# A nanobody against endoribonuclease YbeY

The nanobody covers a patch of YbeY from Candidatus Uhrbacteria made up of a run of strands, a neighbouring helix and nearby loops. This surface mixes acidic and polar side chains with aliphatic and aromatic ones. All structures and outcomes here come from computation, so experiments might show different effects on binding.

Target sequence: MIVFEVNFGTLKGGQRVPRRRIAAVFGATSRILKLSGRRSVSVAFVNTPAMRQLNEAYHGERGVTDVLAFPSDALSGRDGYLGEIVLHYSRAKQQAQARGVSVRRELDLLLVHGLLHLLGYDHDTDTKRARMFRLQDRILNL

Starting nanobody: QVQLVESGGGLVQPGRSLRLSCAASGYTESIFYMAWYRQAPGKQRELVASILRAGITNYADSVKGRFTISRDNGKNTVYLQMNSLKPEDTAVYYCNVNLQDYWGQGTQVTVSS

Here is the predicted structure of the unmutated complex.
């Protein structure tokens, strides 16, 4: 079971992903991976200056990106804290437009992608990348 | 009503240590990021150190090896242990939460003979 907190930052109205949708995406991930126990995740949406600063400070890259994942590297507290998923709405919207999908569909993908990174999946080889993307497709029923 | 309360500043001689703390209250949303900034007279506020809820830290080059940031997630409190203080560390120190443009009054650190 994956519980979460979400900070929408300056997002308003229809930009805010319904909490039920985030719960559905994380629930599907938990079911497909057969995760046991209680886990927790922090989800945050940040503006352009904040994403630029986080990306530079913690990944050494200039500019903005669509999603950052910050895994907890030590034994979690008593609630099994996995870490943070940080999203940039405007970048996700641009990517959705380029791919011909809704922004909500793109955010689902980014949420799953971030969560898999917190769970220890990566894509630093072609084999791992293909496996991770097939898993994302299964979770999102693609 | 969000509040940020910085404390622990003072006047110290070069080479001494200070420990700053900042309590964040009134937040109903998760605090994923806490940081210390400083502002010397006539200069812009600059990042000193930051820490994520997961415990991942980042430091300005000028303070690496001398300053240590830590946080108590249960108390929403961030700390800055400042060792081997230098005159150029003289500034008002501010904490920041979630990279928001909201600031407390800060705490003055003065390093002088």
């Amino acid at each position: 079971m994956i519980v979460f907190e979400v900070n929408f930052g300056t997002l308003k109205g229809g930009q805010r992903v319904p909490r039920r949708r985030i719960a559905a995406v994380f629930g599907a991930t938990s079911r497909i991976l057969k995760l046991s126990g209680r886990r927790s995740v922090s989800v945050a949406f940040v503006n352009t200056p904040a994403m630029r600063q986080l990306n530079e400070a913690y990944h050494g890259e200039r500019g903005v990106t669509d999603v950052l994942a910050f895994p907890s590297d030590a034994l979690s507290g008593r609630d099994g804290y996995l870490g943070e998923i940080v999203l940039h709405y405007s970048r996700a919207k641009q990517q959705a437009q380029a791919r011909g999908v809704s922004v909500r569909r793109e955010l689902d993908l980014l949420l799953v992608h971030g969560l898999l990174h917190l769970l220890g999946y990566d894509h630093d080889t072609d084999t791992k990348r293909a496996r991770m993307f097939r898993l994302q497709d299964r979770i999102l029923n693609l | 009503q969000v509040q940020l309360v910085e404390s622990g500043g003072g006047l110290v001689q070069p080479g001494r240590s200070l420990r700053l703390s900042c309590a964040a209250s009134g937040y109903t949303e998760s605090i994923f990021y806490m940081a210390w900034y400083r502002q010397a007279p006539g200069k812009q506020r600059e990042l000193v150190a930051s820490i994520l809820r997961a415990g991942i830290t980042n430091y300005a080059d000028s303070v690496k090896g001398r300053f240590t940031i830590s946080r108590d997630n249960g108390k929403n409190t961030v700390y800055l242990q400042m060792n081997s203080l230098k005159p150029e560390d003289t500034a008002v120190y501010y904490c920041n939460v979630n990279l928001q443009d909201y600031w407390g009054q800060g705490t003055q650190v003065t390093v002088s003979s």

Residues are numbered sequentially along each chain, without an antibody numbering scheme. Every substitution is in the binder, and YbeY residues are labelled as the target's. Each step modifies the incumbent, the best design so far, and is compared with it.

## The strands and the helix beside them

Step 1 combines Y33M in CDR1 with R53L and T57R in CDR2, and predicted affinity falls sharply. Methionine keeps the packing on target L54 but loses the tyrosine's hydrogen bond to target Q53. Leucine still rests on target Y81, without the arginine's salt bridge to target E5 or hydrogen bond to target S42. Position 57 only grazes target Y58 either way, and binder A54 loses contact with target S72. The lost polar contacts are a plausible cause, though their shares cannot be separated.

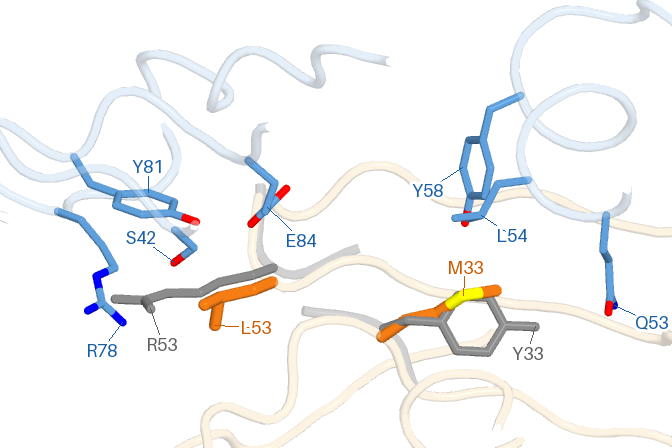
R53L and Y33M near target S42, Q53, L54 and Y81, with old side chains in gray, new ones in orange and target residues in blue. The close-ups each come from a single predicted structure, whose polar contacts are dashed; the discussion ignores those that don't recur across predictions.

Step 2, E29Q in CDR1, scores about level with the incumbent, which stays. Glutamate packs on target N7 and hydrogen bonds to it. Glutamine keeps the packing and bonds to the backbone of target F8 instead. The exchange looks even, suggesting that the negative charge is dispensable here.

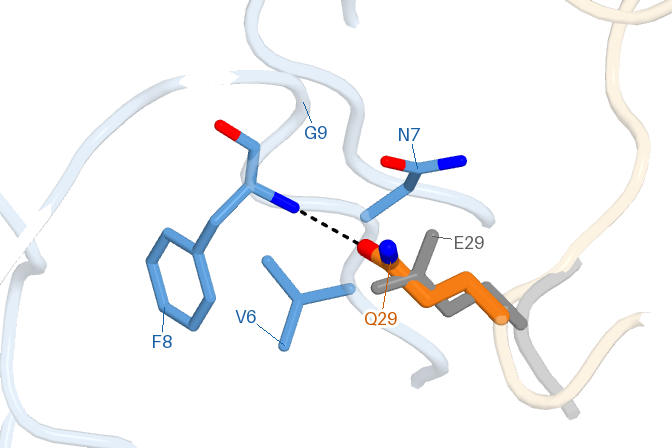
E29Q beside target V6, N7, F8 and G9.

With N58Y in CDR2 and L99Y in CDR3, step 3 scores below the incumbent. The new tyrosine at 58 lies on target A57 and Y58, just as asparagine does. The one at 99 keeps target A50 and L54 but loses target Q53. Contacts shift elsewhere too: binder F32 trades target V46 for E84, binder L47 and A54 gain contacts with target Q53 and D73 respectively, and binder R53 loses its salt bridge. The larger rings may nudge the whole interface out of its fit.

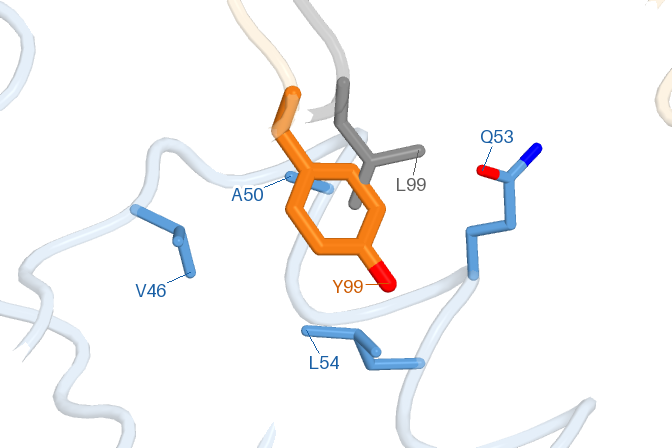
L99Y next to target V46, A50, Q53 and L54.

Step 4 makes F32T in CDR1 alone, and predicted affinity drops steeply. Phenylalanine covers target A44 and V46, a nonpolar spot on the strands. Threonine instead hydrogen bonds to target E84, and the nanobody adopts a different pose. A large hydrophobic side chain here probably helps seat the binder, a job that a small polar one cannot do.

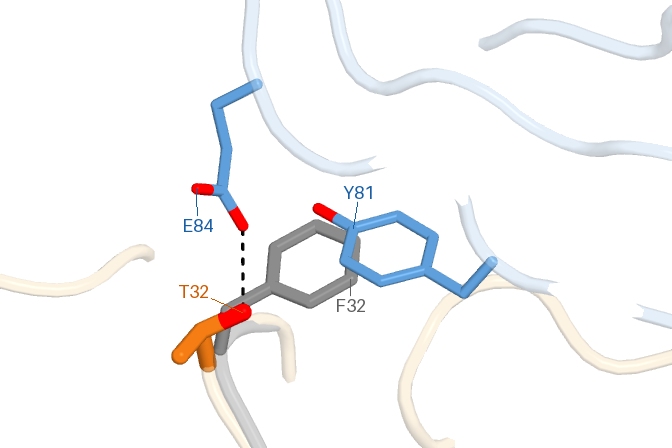
F32T near target Y81 and E84, with the old binder laid onto the new pose.

S30Y in CDR1, S50R in CDR2 and L99I make up step 5, which scores far below the incumbent. In the incumbent, S30 packs on target E5, S50 hydrogen bonds to target Y58, and L99 lies against the helix. The variant has no reliable pose, so its contacts cannot be read. Crowding where the serines sat is only a guess.

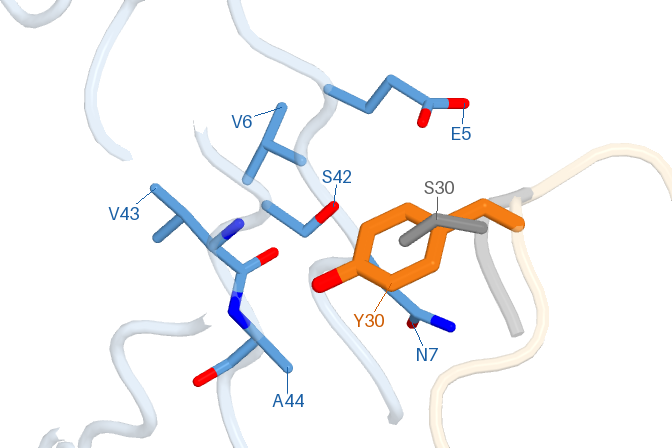
S30Y with target E5, V6, N7, S42, V43 and A44.

## CDR2 and the acidic residues

Step 6 introduces R53W, A54K and L99S, and predicted affinity falls a long way. The substitutions remove the arginine that pairs with target E5, put a long chain where alanine fits against target S72, and shrink a hydrophobic contact with the helix. The model cannot place this variant with confidence, leaving the cause unresolved.

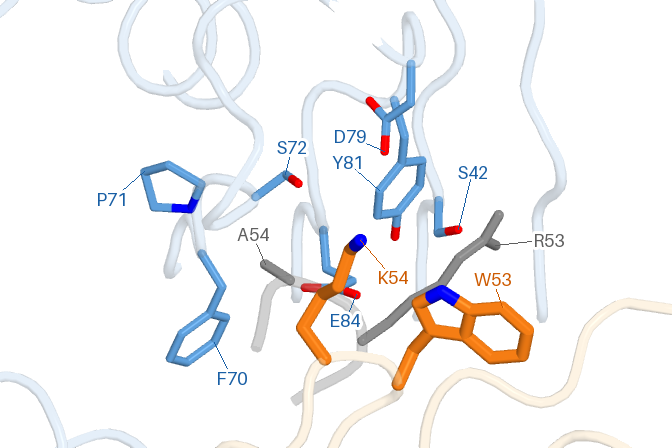
A54K and R53W among target S42, F70, S72, Y81 and E84.

Step 7 isolates R53T, which scores below the incumbent. Threonine preserves the packing on target Y81 but loses both the salt bridge to target E5 and the hydrogen bond to target S42. With target E5 and E84 nearby, this spot likely suits a long, positively charged side chain.

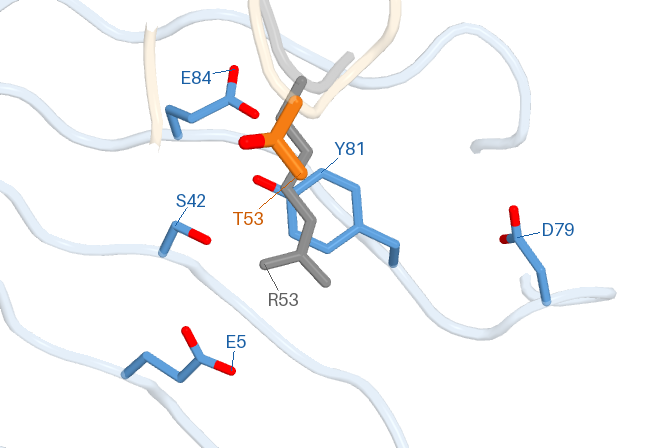
R53T near target E5, S42, Y81 and E84.

Pairing R53S with L99P in step 8 brings a large fall in predicted affinity. Serine lacks the arginine's reach and charge, while proline replaces a leucine that packs on the target helix and may also distort CDR3. No dependable pose emerges to test either explanation.

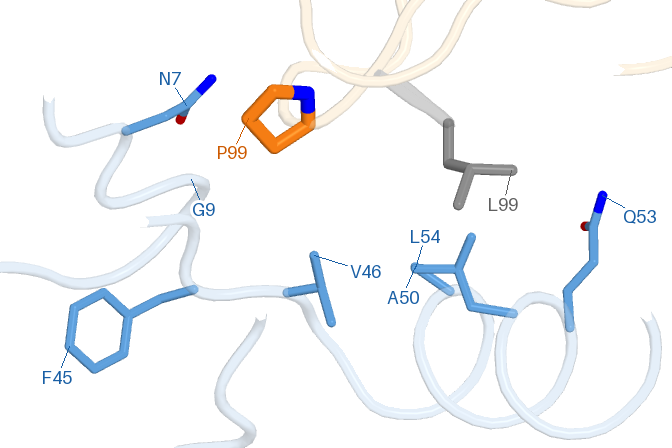
L99P near target V46, A50, Q53 and L54, with the variant laid onto the earlier design's pose.

Step 9 brings together Y33F, R53K and A54S, and predicted affinity rises, making this the new incumbent. Phenylalanine keeps the packing on target L54 while giving up the hydrogen bond to target Q53. Lysine retains the salt bridge to target E5 and the contact with target Y81, but not the bond to target S42. Serine keeps alanine's packing on target S72 and its backbone bond to target E84, and adds a side-chain hydrogen bond to that glutamate. The added bond could explain the gain, but no variant tests it alone.

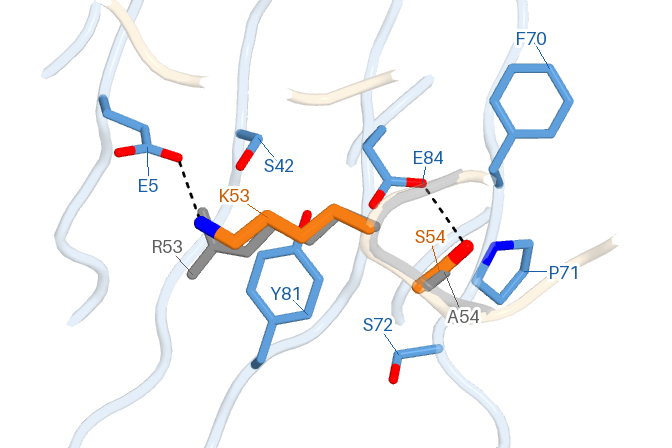
A54S and R53K with target E5, S42, S72, Y81 and E84.

Step 10 changes CDR2 with S50I, I51M and K53W, and scores below the new incumbent. Isoleucine at 50 keeps the backbone bond to target Y58 but replaces the hydroxyl's bond with packing. Position 51 hardly meets the target before or after. Tryptophan rests on target Y81 with no salt bridge. Binder F32 picks up target E5, N7 and S42 as binder S30 leaves target E5, but the extra packing apparently does not repay the lost polar contacts.

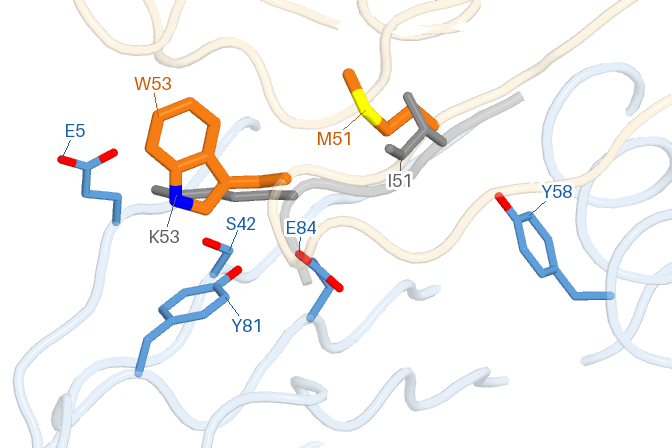
K53W and I51M near target E5, S42, Y58, Y81 and E84.

For K53Y alone, in step 11, predicted affinity falls sharply. Tyrosine packs on target Y81 as lysine does, but cannot form the salt bridge to target E5. As with threonine, touching that ring seems insufficient without a positive charge.

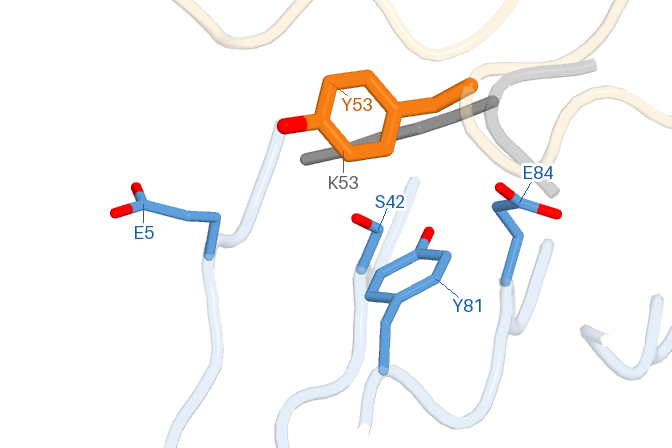
K53Y beside target E5, S42, Y81 and E84.

## Around target Y58 and N7

Step 12, E29R with N58Q, scores far below the incumbent. Arginine gives up the glutamate's hydrogen bond and packing at target N7, and merely brushes target V6, N7 and F8. Glutamine keeps the packing on target A57 and Y58 and adds a bond to the backbone of target A57. The loss at position 29 is the more visible suspect, although the two effects are not separated.

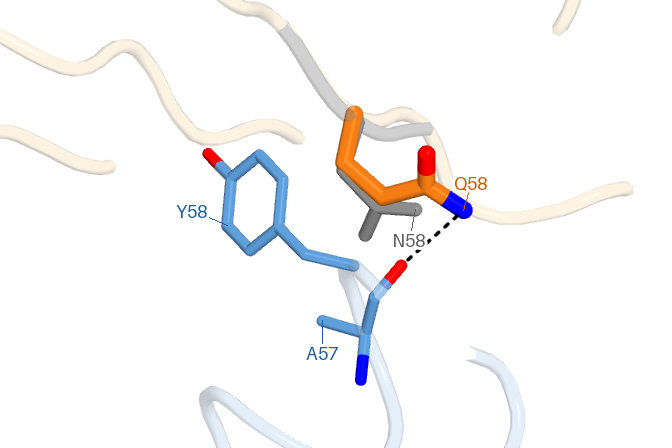
N58Q against target A57 and Y58.

Step 13 makes I56R in CDR2, and the variant scores above the incumbent and replaces it. Isoleucine packs on target Y58 and F70. Arginine keeps both, extends the packing to target P71, and hydrogen bonds to that proline's backbone. Its long aliphatic stem probably serves the aromatic rings while its tip reaches a carbonyl that isoleucine cannot bond to.

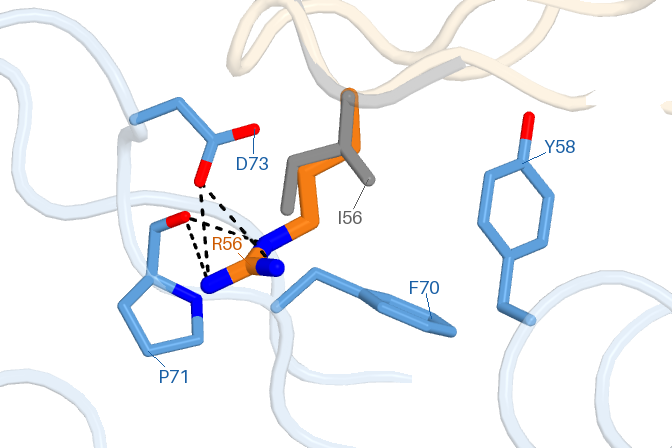
I56R with target Y58, F70, P71 and D73.

In step 14, S50M and T57M join N98Y in CDR3, and predicted affinity drops heavily. Methionine at 50 packs on target Q53 and Y58 but loses the serine's hydrogen bonds, while position 57 stays peripheral. Tyrosine at 98 turns a glancing contact with target N7 into packing and a hydrogen bond, and binder R56 and N58 gain bonds to the helix. However, binder Y37 loses its bond to target Q53, K53 its backbone bond to target E84, and S54 its packing on target S72. Bulk at 50 may be displacing CDR2.

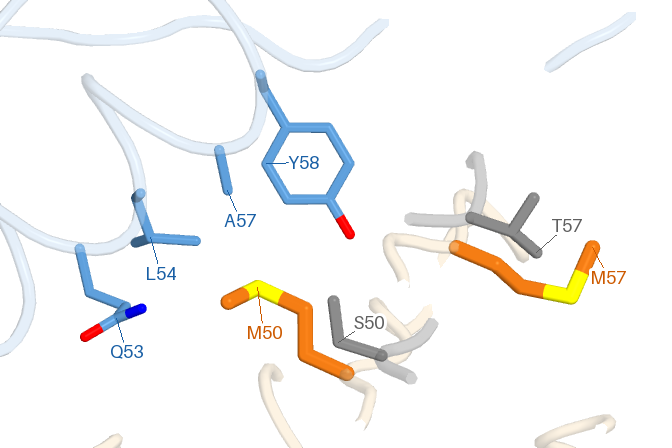
S50M and T57M near target Q53, L54, A57 and Y58.

F33W, S50Y and R56P in step 15 also score far below the incumbent. Tryptophan keeps the contact with target L54. Tyrosine at 50 packs on target A57 and loses the bonds to target Y58, and proline keeps none of the arginine's contacts. Binder L52 and N58 also come away from target Y58, and N58 from target A57. The loosened hold on that tyrosine likely accounts for much of the fall.

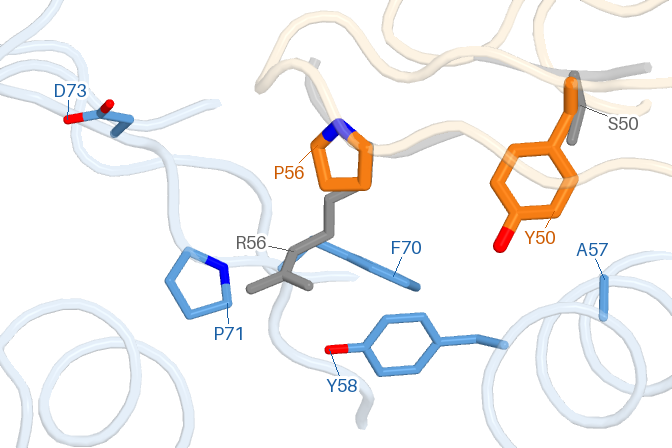
R56P and S50Y near target A57, Y58, F70 and P71.

## CDR1 and CDR2 across the strands

Step 16 combines E29H, F32I and S54G, leaving predicted affinity essentially unchanged and the incumbent in place. Histidine packs on target N7 without a hydrogen bond. Isoleucine touches target S42 and E84 in place of the phenylalanine's contact with target A44. Glycine loses the serine's side-chain bond and packing, but its backbone bonds to target D73, S76 and E84. Binder I51 gains a backbone bond to target Y58, K53 trades its bond to target E84 for one to S42, and R56 loses target P71. Gains and losses appear to cancel.

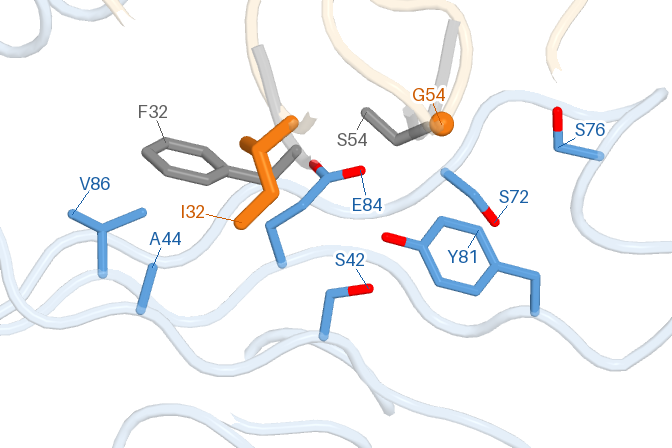
S54G and F32I among target S42, A44, S72, S76 and E84.

With F32W and K53R in step 17, predicted affinity rises, and both substitutions are kept. Phenylalanine in the incumbent packs only on target A44, whereas tryptophan spreads across target A44, V46, L54, E84 and V86. Arginine keeps the packing on target Y81 and the backbone bond to target E84 and adds a backbone bond to target S76, but it lacks lysine's salt bridge to target E5. Binder S54 also bonds to target S76 and Y37 packs on target Q53, while R56 leaves target F70. The indole's broad coverage is an appealing explanation, though neither substitution is isolated.

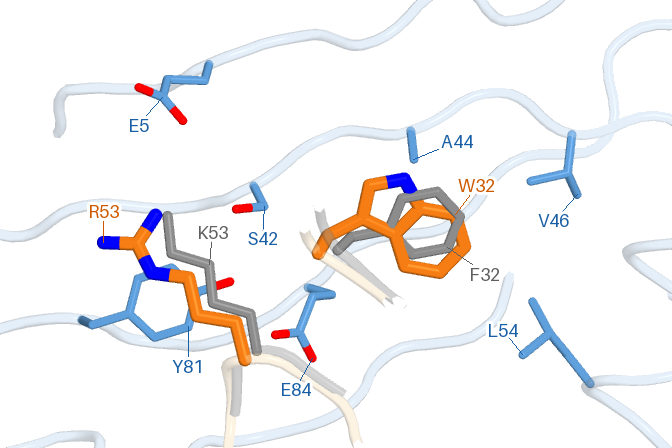
F32W and K53R with target E5, A44, V46, L54, Y81 and E84.

## The resulting design

The design from step 17 is the best overall, scoring far above the start with a confidently predicted interface. It carries F32W, Y33F, A54S and I56R, with position 53 back at arginine.

Its sequence: QVQLVESGGGLVQPGRSLRLSCAASGYTESIWFMAWYRQAPGKQRELVASILRSGRTNYADSVKGRFTISRDNGKNTVYLQMNSLKPEDTAVYYCNVNLQDYWGQGTQVTVSS

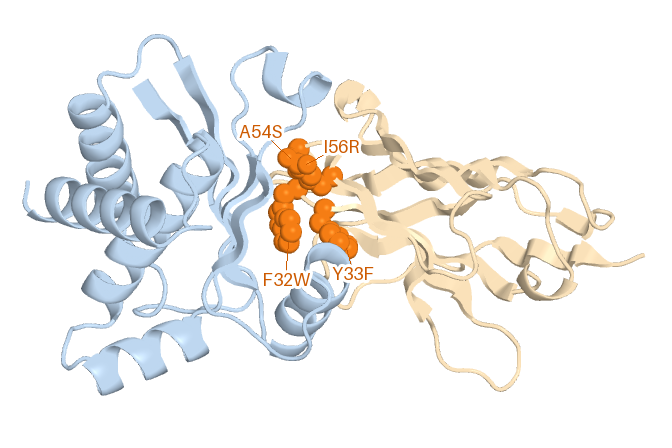
The whole final complex, with the target in pale blue, the binder in pale orange and side chains that differ from the start as orange spheres.

## What this target wants from a binder

The predictions favor a large hydrophobic side chain at binder position 32, over target A44 and V46, with tryptophan in the best design. Binder F33 and L99 cover target L54, and framework Y37 hydrogen bonds to target Q53.

In CDR2, they favor arginine or lysine at 53. The best design has no salt bridge to target E5, so length and charge near this acidic patch may matter more than that exact pairing. Position 54 suits a small residue whose backbone can bond to target E84. Arginine at 56 is the clearest individual gain, packing on target Y58 and reaching the backbone of target P71. Binder S50, L52 and N58 complete the hold on target Y58.

Position 29 accepts glutamine as well as glutamate beside target N7. The clearest things to avoid are a small polar residue at 32 and an uncharged one at 53. Every variant that enlarges S50 or replaces L99 also scores lower, but always with other substitutions present, so those cautions are less certain.